Client: The target is a Prunus disease resistance protein of the CC-NBS-LRR class.

Target sequence: MALSHFQHLHKLCLKGKIEKLPHVREFPPNLVKLSLIGSELQKDSIVQLERLPYLKMLVLGNQSYKWRELVSFSEGFPQLQVLHLVSLMELEEWTVEENAMMNLKHLKIEDCPRLKIPERLKLSNTVKILEVKYNPFKRWRSPEWTKASKTD

Starting binder: MSTTEIIRILLKLLRQSAKSAKELEELLEELAKKLPHVKVERTDNSITIFLIGNNNPVIIKIDDDDD

Co-folded model of the target and the binder:
């Protein structure tokens, strides 16, 4: 039995611009957490990543997704429980298909100024949505986070 | 060598090699000796690979953490 190598393959963080993300088949099959920071993904890269079978947490940050539109497809991210969107300045229209992200529990949105939260997620009884907004002119605002899902 | 090609090689090592943390670190250090823009650092719970190119540094972090 390989002693600890599964534990080393659980979490992967890629920071920096990547001209083309490798195909999902090239990723470790037991990956549980993936963070893409500043990666500037091609539009279809998320669709390929949706097939990661055991991924429980995904972070997309610092302009890793620079497109205005995103579609989360049925049966995508089958085990995903936590989705964290950080500083995606261009993302505006997010469409979530009926059976997409069936196990999602926590959606955290931090500094995504154009993003409209999809109705399917806002109406969900199982997804907890936390939105944190940063305004450089108002950095002295309350330290408590602004919840968006019930006040949108 | 492009950043994507280096990442593909690293993913292949992660996917196919028998992987104690020590064995993976040794394979990555040998890769770094052959590629002067690749640097590998280890902490107690992670291995960090720096791709130090001209204008687009890339950091790859592999955690052996249970959180």
């Amino acid at each position: 039995m390989a002693l600890s190598h599964f534990q080393h393959l659980h979490k992967l963080c890629l920071k920096g611009k990547i001209e083309k993300l490798p195909h999902v088949r090239e990723f470790p099959p037991n990956l549980v957490k993936l963070s893409l920071i500043g990666s500037e993904l091609q539009k279809d890269s998320i669709v390929q990543l949706e097939r990661l079978p055991y991924l429980k947490m995904l972070v997309l940050g610092n302009q890793s997704y620079k497109w205005r539109e995103l579609v989360s497809f049925s049966e995508g991210f089958p085990q995903l429980q936590v989705l964290h969107l950080v500083s995606l300045m261009e993302l505006e229209e997010w469409t979530v298909e009926e059976n997409a992200m069936m196990n999602l529990k926590h959606l955290k949105i931090e500094d995504c100024p154009r993003l409209k939260i999809p109705e399917r997620l806002k109406l969900s009884n199982t997804v907890k949505i936390l939105e944190v907004k940063y305004n450089p002119f108002k950095r002295w605002r309350s330290p408590e986070w602004t919840k968006a899902s019930k006040t949108d | 060598m492009s950043t994507t090609e280096i990442i593909r090689i690293l993913l292949k090592l992660l996917r196919q090699s028998a992987k104690s943390a020590k064995e993976l670190e040794e394979l990555l250090e040998e890769l770094a000796k052959k590629l002067p823009h690749v640097k590998v650092e280890r902490t107690d719970n992670s291995i960090t690979i720096f791709l130090i190119g001209n204008n687009n540094p890339v950091i790859i972090k592999i955690d052996d953490d249970d959180d």

Consultant: Every structure and outcome here is computed, with nothing measured in a lab.

Client: What happens with Thr4Tyr + Ile60Tyr in the binder?

Consultant: Thr4, in the first helix, hydrogen-bonds to target Glu19 and the Lys20 backbone; Ile60, in the third strand, rests against target Leu14. The modelled interface deteriorates sharply. No reliable pose emerges, and the starting design remains the parent. Tyrosine may be too bulky at either site.

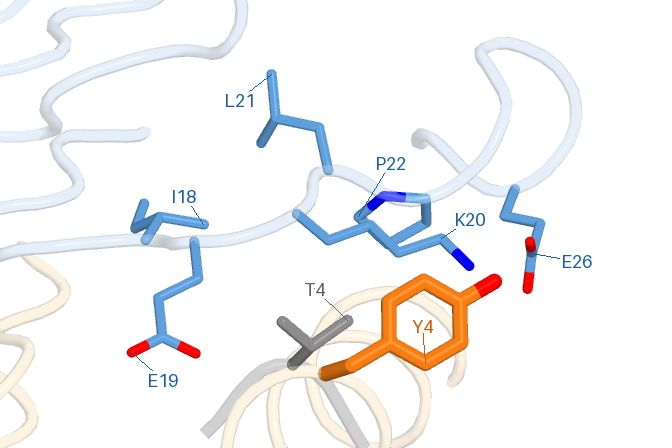
Thr4Tyr near target Glu19 and Lys20, with the old side chain gray, the new one orange and target residues blue. Only one of the repeated predictions is pictured each time, with dashes for its possible hydrogen bonds; the discussion ignores those that don't recur across predictions.

Client: And Ser2Thr + Leu11Lys?

Consultant: Loop residue Ser2 grazes target Glu19, while helical Leu11 sits against target Pro22, Glu26 and Phe27. This candidate brings a large deterioration, with no dependable placement. Burying lysine's charge in a largely nonpolar patch is the likelier cause, though the substitutions are not separated.

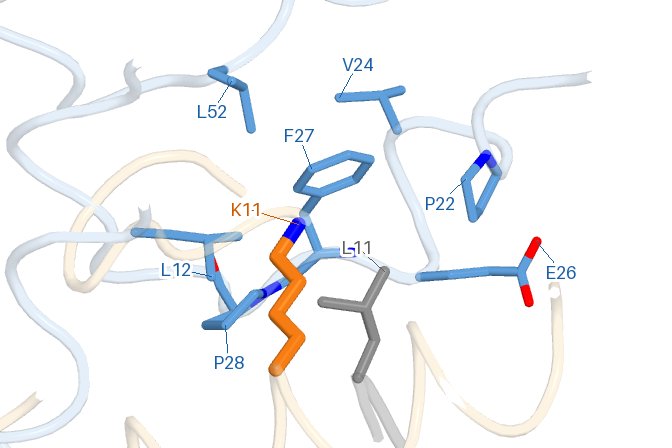
Leu11Lys laid onto the parent's pose, near target Pro22, Glu26 and Phe27.

Client: What about Asp64Pro?

Consultant: Asp64, in the binder's tail, hydrogen-bonds to the backbone of target His8. The modelled interface deteriorates. Proline finds no steady contact, the pose shifts, and bonds from binder Thr4 to target Glu19 and binder Asn56 to target Lys17 disappear. Losing a tail contact without replacement may unsettle the fit.

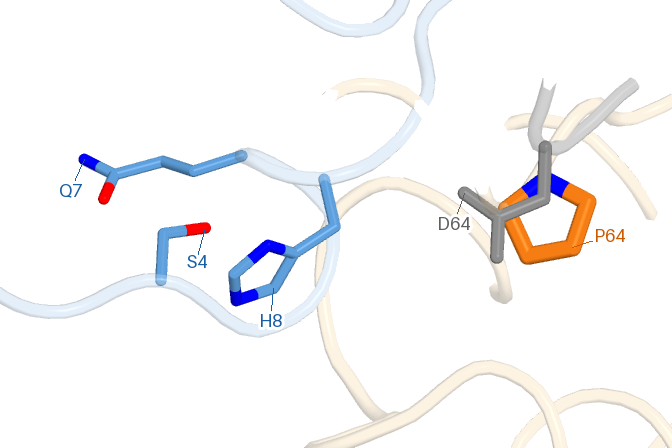
Asp64Pro beside target Ser4, Gln7 and His8.

Client: How does Ile7Val fare?

Consultant: Ile7, on the first helix, lies against target Ile18 and Pro22. The modelled interface is essentially unchanged, so the parent stays. Valine touches only Pro22, and binder Asn56 loses its bond to target Lys17. A smaller branched hydrophobic residue seems adequate.

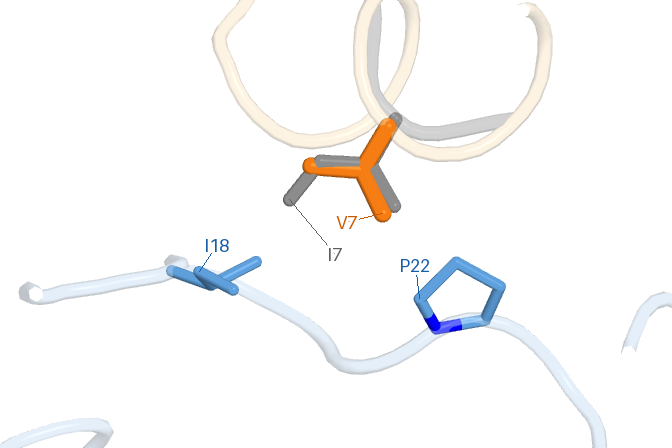
Ile7Val with target Ile18 and Pro22.

Client: What does Leu11Arg do?

Consultant: It replaces the leucine lying on target Pro22, Glu26 and Phe27. The modelled interface deteriorates severely, leaving no trustworthy pose. Together with the lysine candidate, this suggests the patch needs nonpolar packing, which a positive residue supplies poorly even with Glu26 nearby.

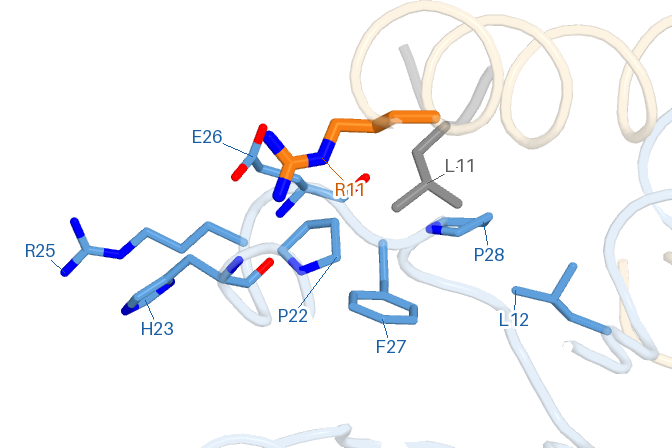
Leu11Arg laid onto the parent's pose, among target Pro22, Glu26 and Phe27.

Client: And Val58Thr + Lys61His?

Consultant: Both lie in the third strand, where Val58 touches target Gly16 and Lys61 pairs its backbone with target Cys13. Here the modelled interface deteriorates. The placement is too uncertain for contacts to explain why; added polarity at 58 or histidine's shape at 61 could contribute.

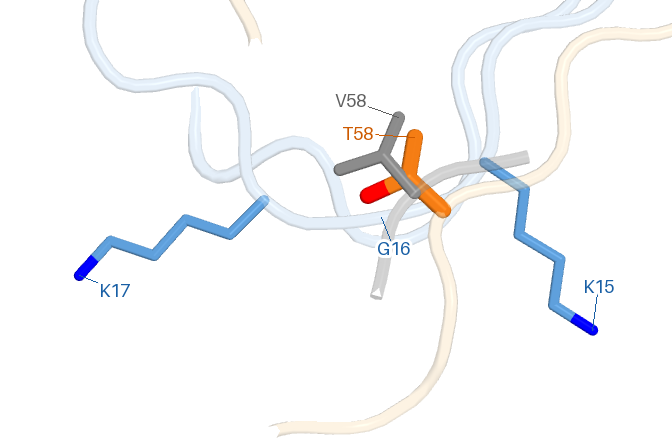
Val58Thr near target Lys15, Gly16 and Lys17.

Client: What about Ile7Val + Asp66Asn?

Consultant: Ile7 contacts target Ile18 and Pro22; Asp66, in the tail, has no lasting partner. The modelled interface holds level, and neither substitution is kept. Valine reaches both target residues this time, binder Thr3 gains contact with Ile18, and Asn66 stays free. Again, valine appears to suffice.

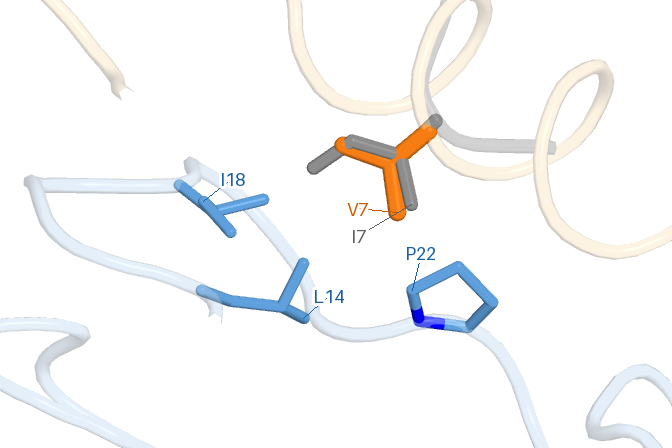
Ile7Val with target Leu14, Ile18 and Pro22.

Client: How about Ile59Glu + Ile62Glu?

Consultant: In the third strand, Ile59 shares a backbone hydrogen bond with target Lys15, and Ile62 skims target His8, Lys11 and Leu12. The pair makes the modelled interface deteriorate, and no pose is convincing. Glutamate favors strands less than isoleucine and removes hydrophobic surface, which may outweigh any attraction to those lysines.

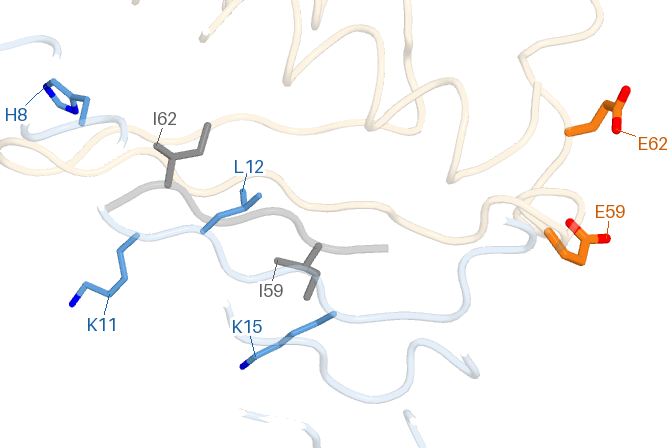
Ile59Glu + Ile62Glu laid onto the parent's pose, near target His8, Lys11, Leu12 and Lys15.

Client: And Lys61Glu + Ile62Tyr?

Consultant: Lys61 has its backbone bond to target Cys13, and Ile62 only those light contacts. The modelled interface deteriorates. Glu61 pairs with target Lys11 instead while touching Cys13, and Tyr62 hardly engages. Binder Ile59 gains packing against target Lys15, but binder Thr4, Arg15 and Asn56 lose hydrogen bonds. The strand may slip at the expense of contacts elsewhere.

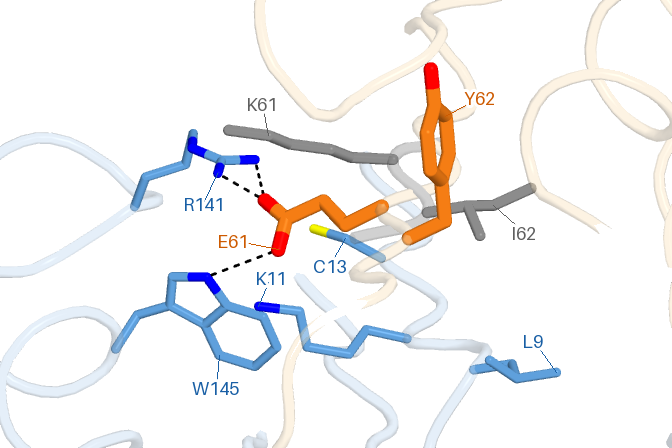
Lys61Glu + Ile62Tyr near target Leu9, Lys11 and Cys13, with the parent laid onto the new pose.

Client: What happens with Arg15Glu?

Consultant: Arg15, on the first helix, leans on target Glu26 and hydrogen-bonds to its backbone. With the charge reversed, the modelled interface deteriorates. Glu15 merely brushes target Pro28 and Pro29, and binder Thr4 loses its bond to target Glu19. Glutamate's side chain cannot donate a hydrogen bond as arginine's can, and Glu26 probably repels it.

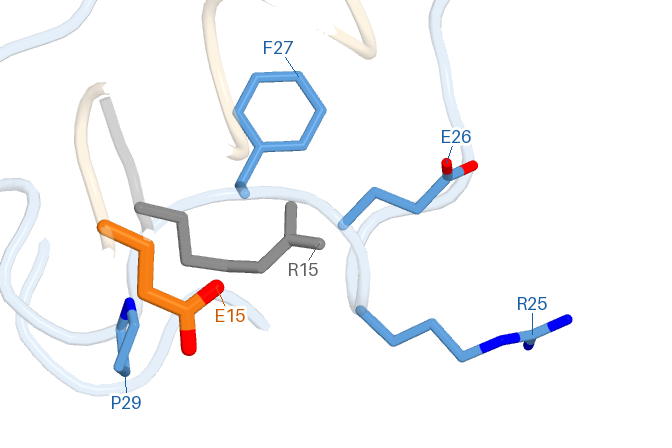
Arg15Glu near target Glu26, Phe27 and Pro29.

Client: And Asp64Pro + Asp65Pro?

Consultant: Asp64 bonds to the backbone of target His8, and its neighbor Asp65 grazes target Lys11. There is no appreciable change in the modelled interface, so the parent stands. Pro64 meets target Leu9, and Pro65 lies along target His8, Leu9 and His10, while binder Thr4 loses packing against target Lys20. The new packing may offset the lost bond, something Asp64Pro alone does not manage.

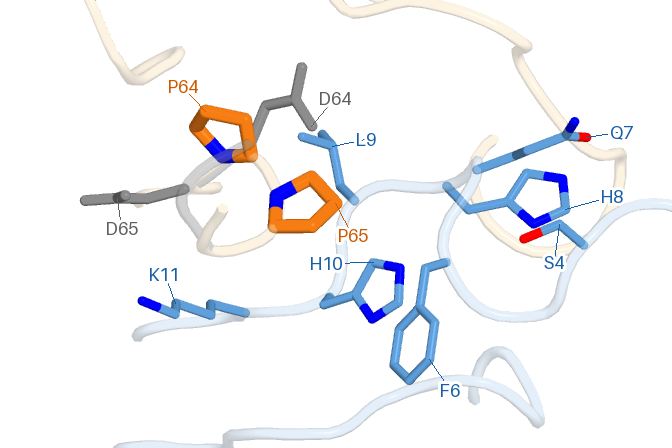
Asp64Pro + Asp65Pro alongside target His8, Leu9, His10 and Lys11.

Client: What about Leu11Phe + Pro57Glu?

Consultant: Leu11 sits on target Pro22, Glu26 and Phe27; Pro57, in the third strand, scarcely reaches target Lys15 and Gly16. The modelled interface improves, and this candidate becomes the parent. Phe11 keeps leucine's contacts and adds target Leu12 and Pro28. Glu57 forms a backbone hydrogen bond and a salt bridge with target Lys15. The pose shifts, and binder Asn56 gains bonds to the backbone of target Lys15 and Gly16. The ring plausibly fills the nonpolar patch better, while replacing proline frees a backbone NH for strand pairing. Neither substitution can take sole credit.

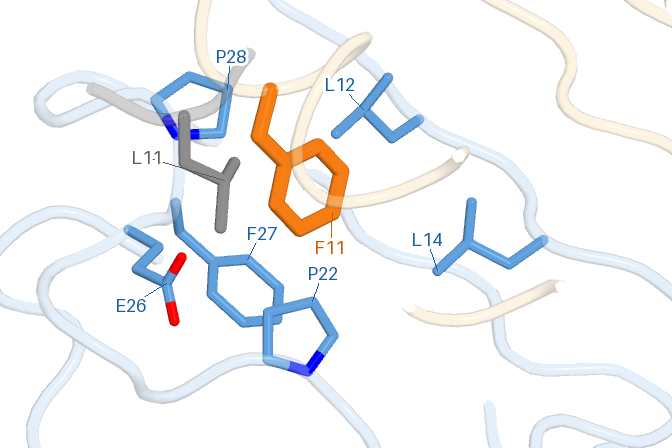
Leu11Phe among target Leu12, Pro22, Glu26, Phe27 and Pro28.

Client: How does Asn56Phe fare?

Consultant: Asn56, in the third strand, now hydrogen-bonds to the backbone of target Lys15, Gly16 and Lys17. The substitution improves the modelled interface and is carried forward. Phe56 lies across target Leu14, Lys15, Gly16 and Ile18. Binder Thr3 gains a bond to the backbone of target Glu19, although binder Glu57 loses its salt bridge. Covering nonpolar surface seems worth more here than asparagine's bonds.

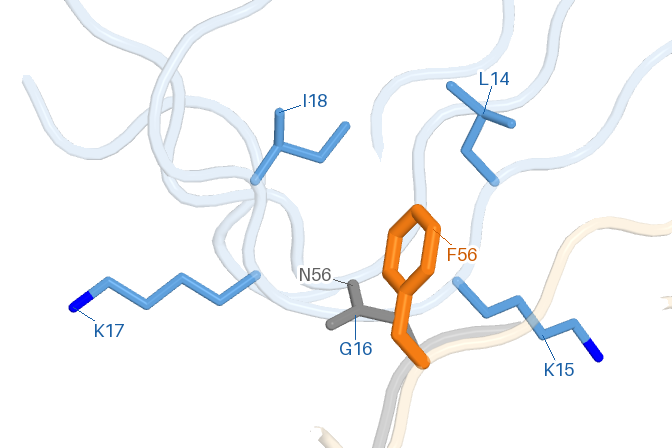
Asn56Phe beside target Leu14 through Ile18.

Client: And Glu57Ala?

Consultant: Glu57 rests against target Lys15 and pairs with its backbone. The modelled interface stays about the same, and the parent keeps glutamate. Alanine retains only the backbone bond, suggesting that the main chain matters most here.

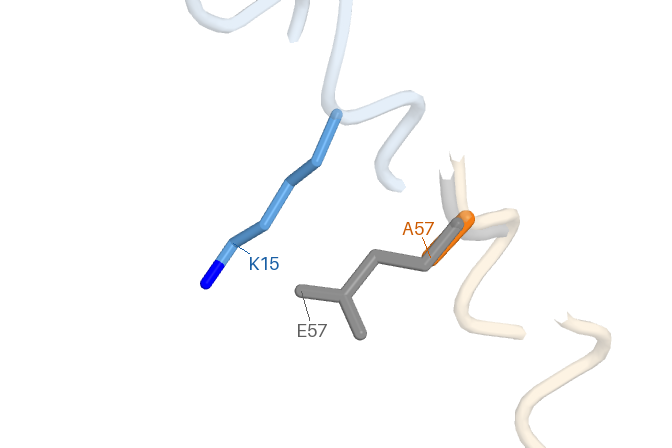
Glu57Ala next to target Lys15.

Client: What about Lys19Leu + Glu57Leu?

Consultant: Binder Lys19, in a loop, lightly touches target His5 and Phe6, and Glu57 contacts target Lys15. The modelled interface holds steady, and neither is adopted. Leu19 only grazes Phe6. Leu57 preserves the backbone bond and packing, though binder Ile59 loses its packing against Lys15. Position 57 appears tolerant as long as its backbone can pair.

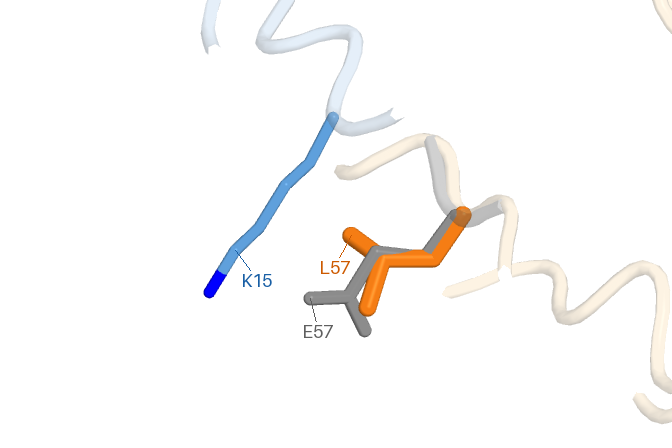
Glu57Leu next to target Lys15.

Client: What does Thr3Ser do?

Consultant: Thr3, early in the first helix, hydrogen-bonds to the backbone of target Glu19. The modelled interface improves, making this the parent. Ser3 bonds to the backbone of target Lys17 and engages Glu19 through both its side chain and backbone. Binder Thr4 adds a backbone bond to Glu19, binder Leu14 pairs with target Phe6, and the Glu57 salt bridge returns, while binder Arg8 loses packing against target Glu26. Dropping a methyl group while keeping the hydroxyl may let the helix tip settle closer.

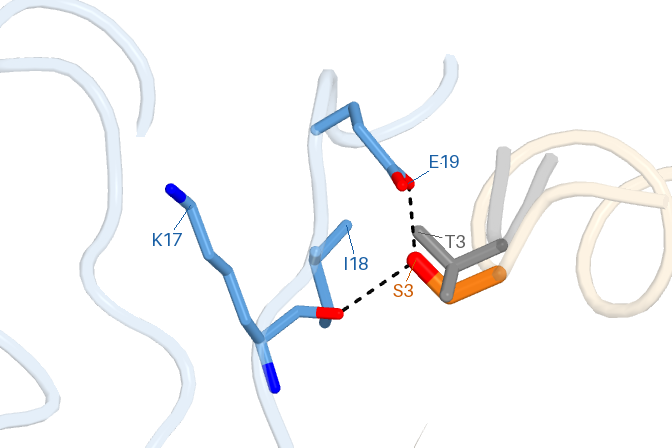
Thr3Ser with target Lys17, Ile18 and Glu19.

Client: Which design is best overall?

Consultant: The one carrying Thr3Ser + Leu11Phe + Asn56Phe + Pro57Glu. Its modelled interface improves greatly on the start and is confidently predicted.

Final binder: MSSTEIIRILFKLLRQSAKSAKELEELLEELAKKLPHVKVERTDNSITIFLIGNNFEVIIKIDDDDD

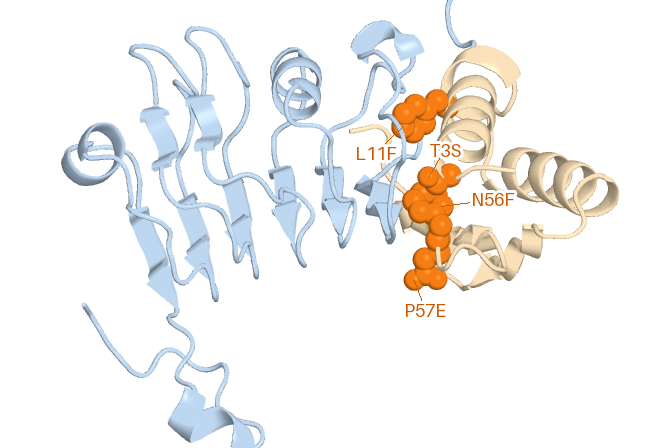
The final complex, with the target pale blue, the binder pale orange and side chains that differ from the start as orange spheres.

Client: So what does this target want from a binder?

Consultant: The predictions favor a helix covering its nonpolar patch and a strand pairing with its backbone. On the binder's helix, that means a small hydroxyl residue at 3 beside Thr4, both facing target Glu19; isoleucine or valine at 7; and a large hydrophobic residue at 11 against target Pro22 and Phe27. Binder Arg8 and Arg15 engage target Glu26.

On the strand, they favor phenylalanine at 56 near target Ile18, and backbone pairing from binder 57, 59 and 61 to target Lys15, Cys13 and Lys11. Glutamate, alanine and leucine all serve at 57. The final model also gathers binder Leu14, Ala21 and Leu24 around target Phe6, though no candidate tests those positions.

The predictions argue against positive charge at binder 11, glutamate at 15 and a lone proline at 64. Tyrosines at 4 and 60, and the polar or bulky replacements at 58, 59, 61 and 62, also look unfavorable, but that evidence comes only from paired substitutions.